The target was a DUF465 domain-containing protein from the Terrabacteria group.

Target sequence: MDDSERLARFEAVLAALLAEQESVCATLEGLRAQGKTRTATYQQLTARKLALKSMLGAFEEQGLL

Starting antibody Fv, with VH and VL each numbered sequentially: VH: EVQLVESGGGLVQPGGSLRLSCAASGFTFRYYWMNWVRQAPGKGLEWVGQIRSKTAGGTTHYAESVKGRFTISRDDSKNSLYLQMNSLKTEDTAVYYCARDSSVHSASDYWGQGTTVTVSS VL: DIVMTQTPLSLSVTPGQPASISCKSSQSLQELGYPLYLNWVLQKPGQSPQRLIYETSKRFSGVPDRFSGSGSGTDFTLKISRVEAEDVGVYYCMQGLGLPTFGQGTKLEIK

Backbone model:
Amino acid sequence: MDDSERLARFEAVLAALLAEQESVCATLEGLRAQGKTRTATYQQLTARKLALKSMLGAFEEQGLL
Amino acid sequence: EVQLVESGGGLVQPGGSLRLSCAASGFTFRYYWMNWVRQAPGKGLEWVGQIRSKTAGGTTHYAESVKGRFTISRDDSKNSLYLQMNSLKTEDTAVYYCARDSSVHSASDYWGQGTTVTVSS
Amino acid sequence: DIVMTQTPLSLSVTPGQPASISCKSSQSLQELGYPLYLNWVLQKPGQSPQRLIYETSKRFSGVPDRFSGSGSGTDFTLKISRVEAEDVGVYYCMQGLGLPTFGQGTKLEIK
């Protein structure tokens, strides 16, 4: 795997994390609007949001965002 | 390093139009949601609207006071955010700021210097 | 919309003395026991707003440690342990849970 191909794979991971964060946030937004904040789904997505914040924070610290 | 620079403010009559720009640098603009926030003379901060990233659908959201009159757009190739203001009213007189929305901080983390819009006869 | 209510709206403090500003939100800004969405912003005289505190208590880079935030649920506080002349300005709480909204602002002055 050459450097160009390796970089493309890193960028694909970052793009996937960003897309997932936006999807999770949009779903949580919808669930809040419906008053469904005490459901297992809401709690699971909130935990995922926290994990995504941590992973994306590592990218931001390196100036990759 | 992160910089936001607004421009395009000026004096305009009621019913007129004005387009504001915000030039972004020092970060990957296409990844971020962006807000417009305004401040009337002697008053507090008022959120005006938001545009989301293309991957979040590129949706726009507006405060009720500007809905139907203001349009937010972005050009990711130019790292630029825009606010088209139509049917301006005297109550739209304010300093207009662009602000970056950080999902990592759940906050508006960087603000521009602002551009002044004055709507008067 | 999430309504943010600040008290007091104006505060006059002797240099070196502490200051405290309260912010209440109309909805909880807490998830999984963490107060994730409450932020503080400072606008110094003649300047644009600048970031101060995120996630209720975390200082942005370059913010002096005399600034501290606390709170949970709907009740939040910003404290300055020893007010300095450079701290004058208007302090806003804001929420990042939904579309952003701001408190009315608290003007801090030196007397």

All structures and outcomes here were predictions, with no experimental measurements behind them.

With arginine in place of VH Tyr31, the predicted affinity was about the same. In CDR-H1, the tyrosine had rested against the target's Leu14, Leu18 and Leu65, whereas the arginine only grazed Ala15, Leu18 and Glu22. Giving up that hydrophobic packing cost little, which suggested that the ring was dispensable. The starting antibody remained the working design, the best so far and the basis for comparison.

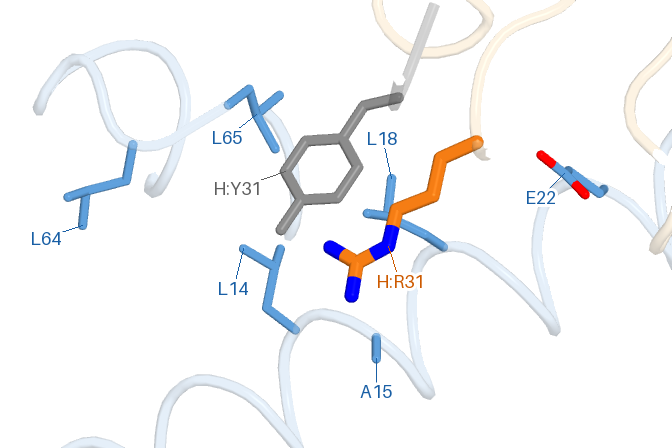
Arginine (orange) in place of VH Tyr31 (gray), with target residues including Leu14, Leu18 and Leu65 in blue. In every panel, a dashed line is a polar contact in that particular model; the text goes by what most predictions agree on, which may be fewer bonds.

The modelled interaction of the design with tryptophan in place of VL Glu31 lost much of its strength. This CDR-L1 glutamate had formed a salt bridge with the target's Arg32 and a hydrogen bond to Tyr42, while packing against Tyr42 and Thr46. No reliable complex emerged with tryptophan, so the lost charge and added bulk were only plausible causes.

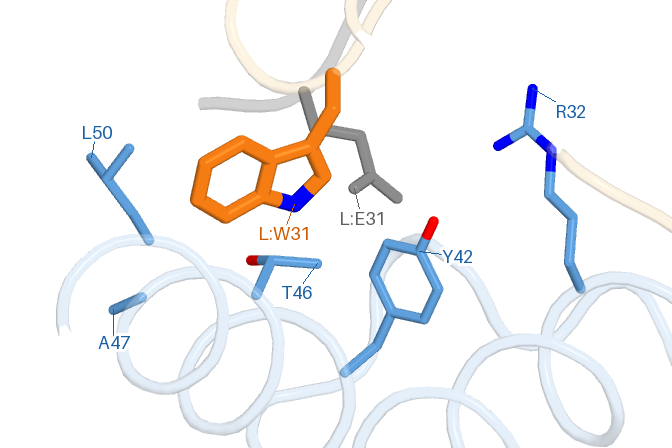
Tryptophan in place of VL Glu31, with target Arg32, Tyr42 and Thr46.

Applied to the working design, leucine in place of VH Tyr31 and histidine in place of VH Ser102 disfavored predicted binding. The tyrosine had covered the target's leucine patch, and the CDR-H3 serine had just reached target Glu60. The mutant could not be placed with confidence, and neither mutation could be blamed individually.

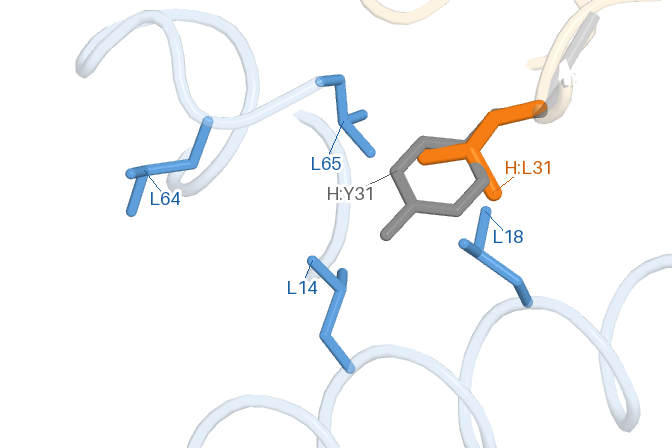
Leucine in place of VH Tyr31, overlaid on the earlier design's pose, with target Leu14, Leu18 and Leu65.

When the binder took on aspartate in place of VL Gly98, the result was an improvement in computed binding. The CDR-L3 glycine had made no lasting contact, but the aspartate formed a salt bridge with target Arg32. That pairing apparently outweighed both the nearby negative charge of target Glu29 and the loss of hydrogen bonds from VH to target Lys53 and Glu60. This became the working design.

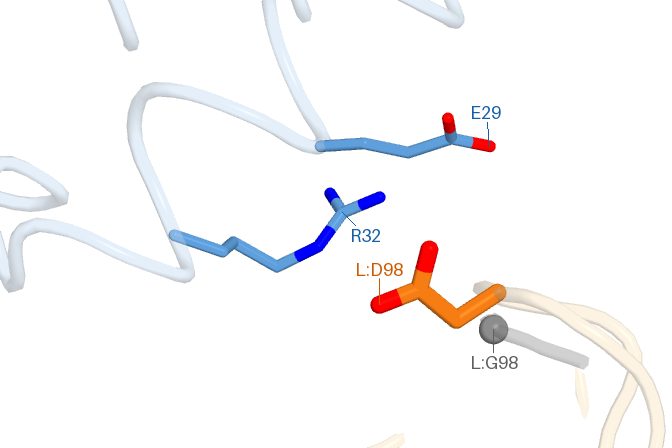
Aspartate in place of VL Gly98, with target Glu29 and Arg32.

Together, asparagine in place of VH Tyr31 and isoleucine in place of VH Thr55 rendered the binder stickier in the prediction. The asparagine only skimmed the target's Leu18 and Leu65, while the CDR-H2 isoleucine kept the threonine's contact with target Ala19 and extended to Glu22. Hydrogen bonds shifted too: VH Thr28 gained one to the backbone of target Leu65, VH Tyr32 regained its bond to Glu60, and VH Ser53 and Ala56 lost theirs to Glu22. The credit could not be divided, and both mutations were carried forward.

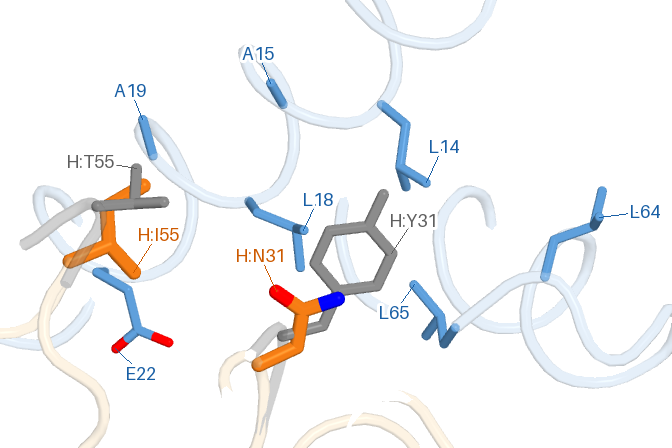
Asparagine in place of VH Tyr31 and isoleucine in place of VH Thr55, with target Leu18, Ala19, Glu22 and Leu65.

After leucine was put in place of VH Val104 and serine in place of VL Asp98, the predicted affinity was far lower. The CDR-H3 valine had sat against Leu56, Gly57 and Glu60 on a target helix, and the serine removed the charge that had earlier paired with target Arg32. Without a trustworthy pose, this design alone could not separate the two effects.

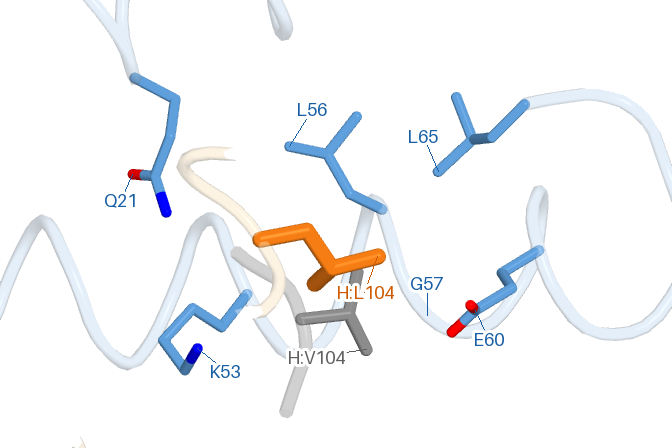
Leucine in place of VH Val104 in the double mutant, with target Leu56, Gly57 and Glu60.

The design with only leucine in place of VH Val104 also lost a great deal of modelled strength, so this mutation sufficed for a large loss. The leucine contacted the target's Lys53, Leu56 and Glu60 but not Gly57, and VH Thr28 and Tyr32 lost their hold on target Leu65. Glycine leaves a shallow hollow on a helix, which probably suited the compact valine, whereas the longer leucine may have shifted the neighboring loop.

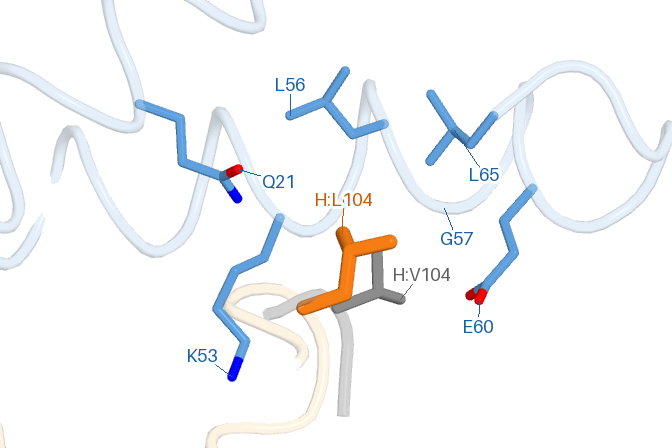
Leucine in place of VH Val104 alone, with target Lys53, Leu56, Gly57 and Glu60.

Introduced into the working design, glutamate in place of VL Leu36 was predicted to disfavor binding. The CDR-L1 leucine had lain against target Leu50, but the glutamate found no stable partner, and VL Leu32 came away from target Thr46 and Ala47. New polar contacts elsewhere, to target Lys49 and Lys53, did not compensate. A carboxylate was probably a poor match for this nonpolar spot.

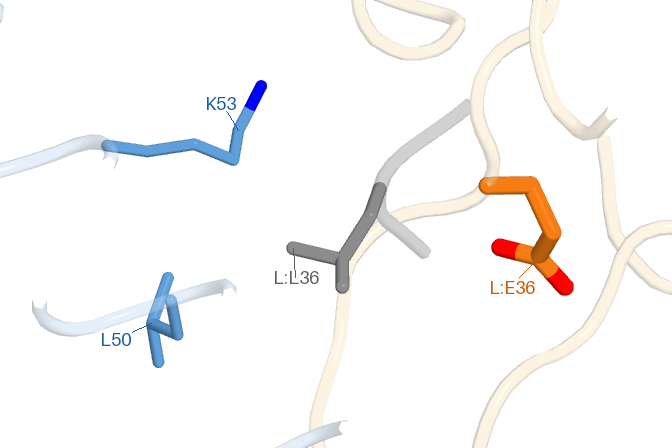
Glutamate in place of VL Leu36, with target Leu50 and Lys53.

Giving the binder alanine in place of VL Tyr37 resulted in a loss of computed binding. This CDR-L1 tyrosine had hydrogen-bonded to target Lys49, which a methyl group could not do. The bond from VH Ser106 to target Lys53 also disappeared, as did CDR-L1 packing against target Thr46, so the ring may have helped position its neighbors.

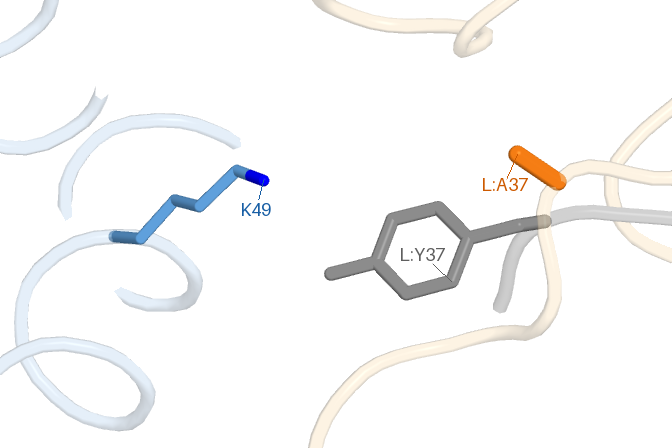
Alanine in place of VL Tyr37, with target Lys49.

Tyrosine in place of VH Ser103 made the modelled binder stickier toward the target. The CDR-H3 serine had offered just a hydrogen bond to target Gln21. The tyrosine spread across the target's Leu18, Gln21, Leu56 and Leu65 and made a backbone hydrogen bond to Glu60, while VH Trp33 gained contact with target Cys25. Burying hydrophobic surface beyond a serine's reach was the likely benefit, despite some packing lost elsewhere. The mutation joined the working design.

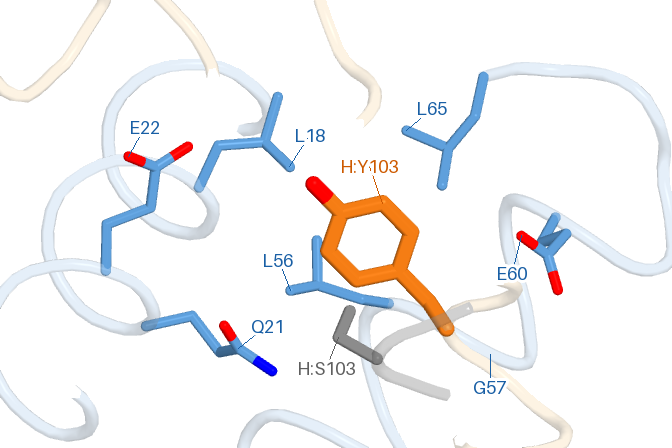
Tyrosine in place of VH Ser103, with target Leu18, Gln21, Leu56 and Leu65.

With arginine in place of VH His105, the expected affinity was lower. The CDR-H3 histidine had only brushed the target's Lys53 and Glu60, whereas the arginine formed a salt bridge with Glu60. These contacts did not explain the loss, a reminder that a new salt bridge need not repay the cost of stripping water from its charges.

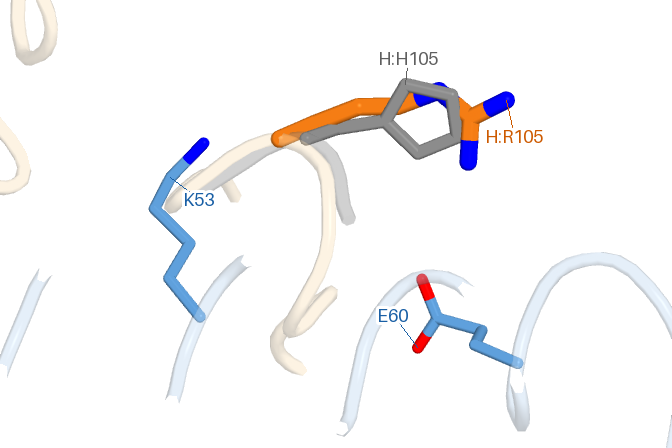
Arginine in place of VH His105, with target Lys53 and Glu60.

The predicted interaction of the design with aspartate in place of VH Tyr103 and leucine in place of VL Asp98 was far weaker than that of the working design. The new aspartate held target Gln21 but gave up the tyrosine's contacts with the surrounding leucines. In VL, the salt bridge to target Arg32 dwindled to a glancing touch. Both losses probably mattered, though their shares were unknown.

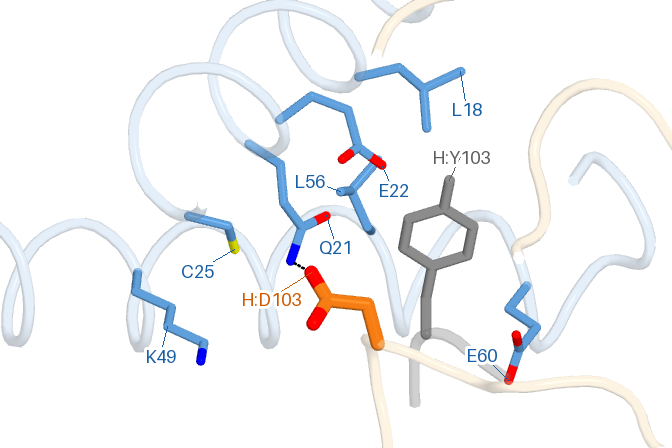
Aspartate in place of VH Tyr103, with target Leu18, Gln21, Leu56 and Glu60.

Applied to the working design, tryptophan in place of VH Phe27 was roughly neutral for computed binding. The CDR-H1 phenylalanine had scarcely reached target Leu65, and the tryptophan made no persistent contact. A larger ring seemed to offer little at this edge of the interface, and it was not kept.

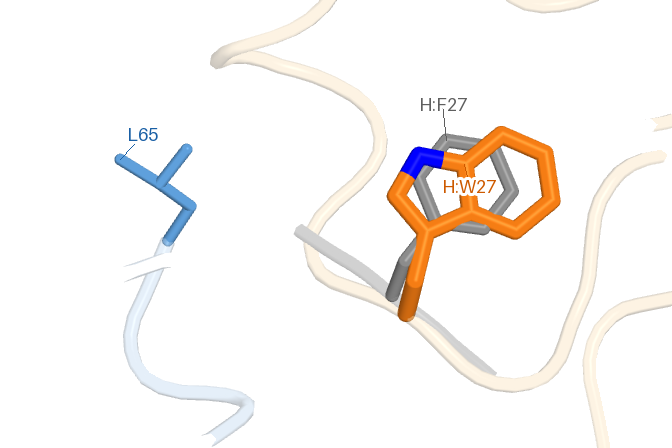
Tryptophan in place of VH Phe27, with target Leu65.

When the binder took on leucine in place of VH Ser53, predicted binding improved. This CDR-H2 position lost its side-chain hydrogen bond to target Glu22 but kept the backbone one, and it now packed against the target's Leu18 and Glu22. Although VH Ile55 lost contact with target Leu18 and Ala19, nonpolar bulk here was apparently worth more than the hydroxyl. The leucine entered the working design.

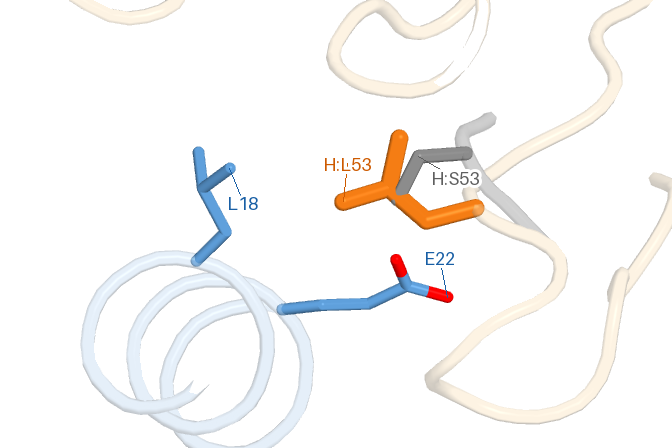
Leucine in place of VH Ser53, with target Leu18 and Glu22.

Lysine in place of VH Ser102, together with phenylalanine in place of VL Asp98, left the binder less sticky in the model. The lysine gained a salt bridge to target Glu60. The phenylalanine leaned on target Glu29, but target Arg32 lost both its salt bridge and its hydrogen bond with the VL Leu97 backbone. Releasing that arginine was a plausible cause, although neither mutation was tested alone.

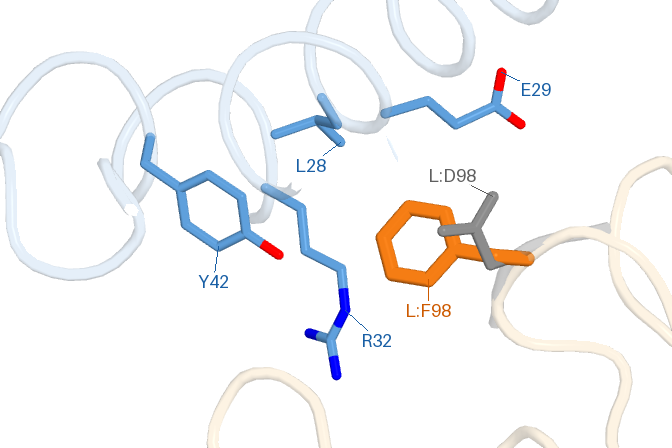
Phenylalanine in place of VL Asp98, with target Glu29 and Arg32.

After tryptophan was put in place of VH Tyr32, the computed affinity stayed about the same. Either CDR-H1 ring packed against target Leu65 and hydrogen-bonded to its backbone, so the two appeared to do the same job. The working design retained tyrosine.

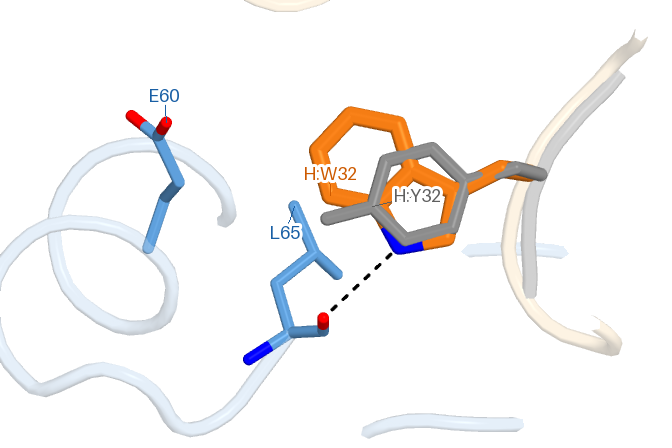
Tryptophan in place of VH Tyr32, with target Glu60 and Leu65.

The modelled interaction of the design with proline in place of VH Leu53 lost strength against the working design. The leucine's packing against target Leu18 and Glu22 vanished, along with its backbone hydrogen bond, and a new salt bridge from VH Arg52 to Glu22 did not make up the difference. Proline lacks an amide hydrogen and restricts loop shape, either of which could have contributed.

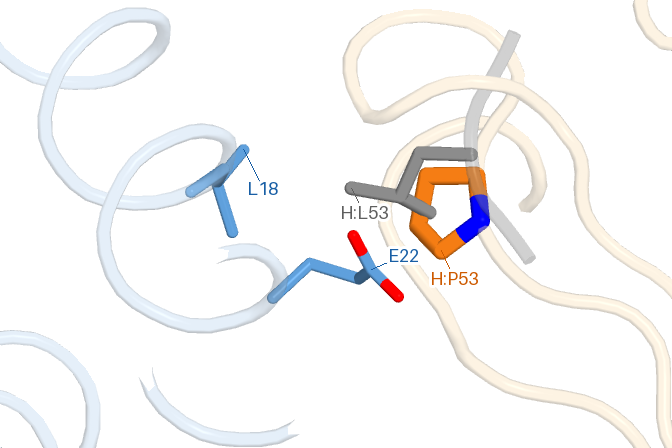
Proline in place of VH Leu53, with target Leu18 and Glu22.

Introduced into the working design, alanine in place of VH Trp33 disfavored predicted binding. The CDR-H1 tryptophan had hydrogen-bonded to target Glu22 and rested against Glu22 and Cys25. Alanine kept none of this, suggesting that the indole's broad face and hydrogen-bond donor suited the site.

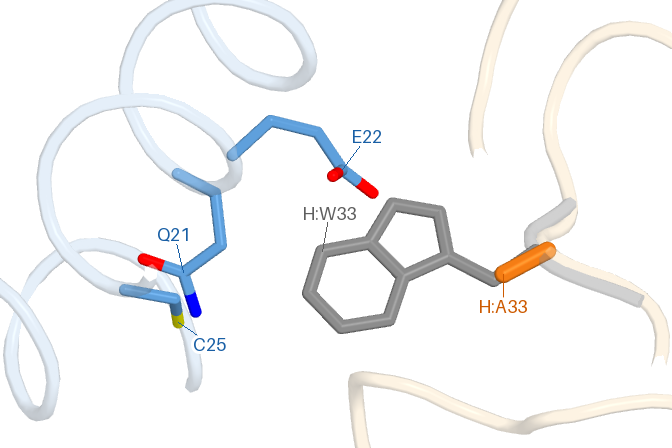
Alanine in place of VH Trp33, with target Gln21, Glu22 and Cys25.

The best design overall carried Asn31, Leu53, Ile55 and Tyr103 in VH and Asp98 in VL. It was predicted to bind far better than the starting antibody, with a confidently modelled interface.

Final sequence: VH: EVQLVESGGGLVQPGGSLRLSCAASGFTFRNYWMNWVRQAPGKGLEWVGQIRLKIAGGTTHYAESVKGRFTISRDDSKNSLYLQMNSLKTEDTAVYYCARDSYVHSASDYWGQGTTVTVSS VL: DIVMTQTPLSLSVTPGQPASISCKSSQSLQELGYPLYLNWVLQKPGQSPQRLIYETSKRFSGVPDRFSGSGSGTDFTLKISRVEAEDVGVYYCMQGLDLPTFGQGTKLEIK

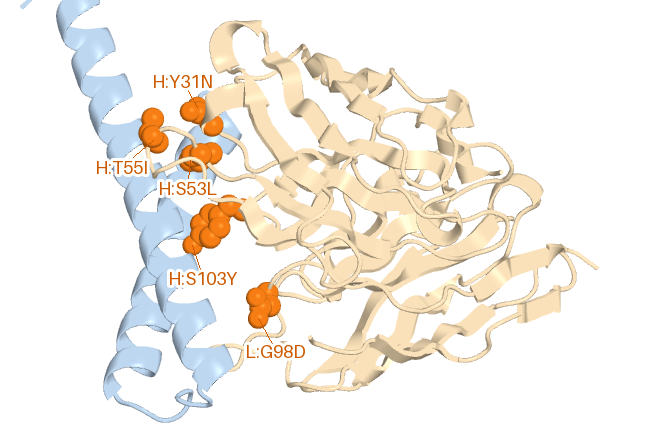
The final complex, with the target in pale blue, the binder in pale orange and side chains that differ from the start as orange spheres.

Taken together, the predictions favored well-fitted hydrophobic side chains against the target's helices. These included leucine at VH 53 beside target Leu18, compact valine at VH 104 over target Gly57, and leucine at VL 36 against target Leu50. They also favored tyrosine at VH 103, although its exact seat was less certain: in the final model it lay among the target's Gln21, Cys25, Lys49, Leu52, Lys53 and Leu56. VH Asn31 and Ile55 were supported only as a pair, while VH 27 and 32 tolerated a larger ring without gain.

For the target's charged residues, the predictions favored acidic side chains at VL 31 and 98 near Arg32, tryptophan at VH 33 bonding to Glu22, and tyrosine at VL 37 bonding to Lys49. They disfavored trimming those rings to alanine, as well as tryptophan at VL 31, leucine at VH 104, negative charge at VL 36 and proline at VH 53. Neither design that added a positive charge in CDR-H3 improved predicted binding, even though each formed a salt bridge with target Glu60.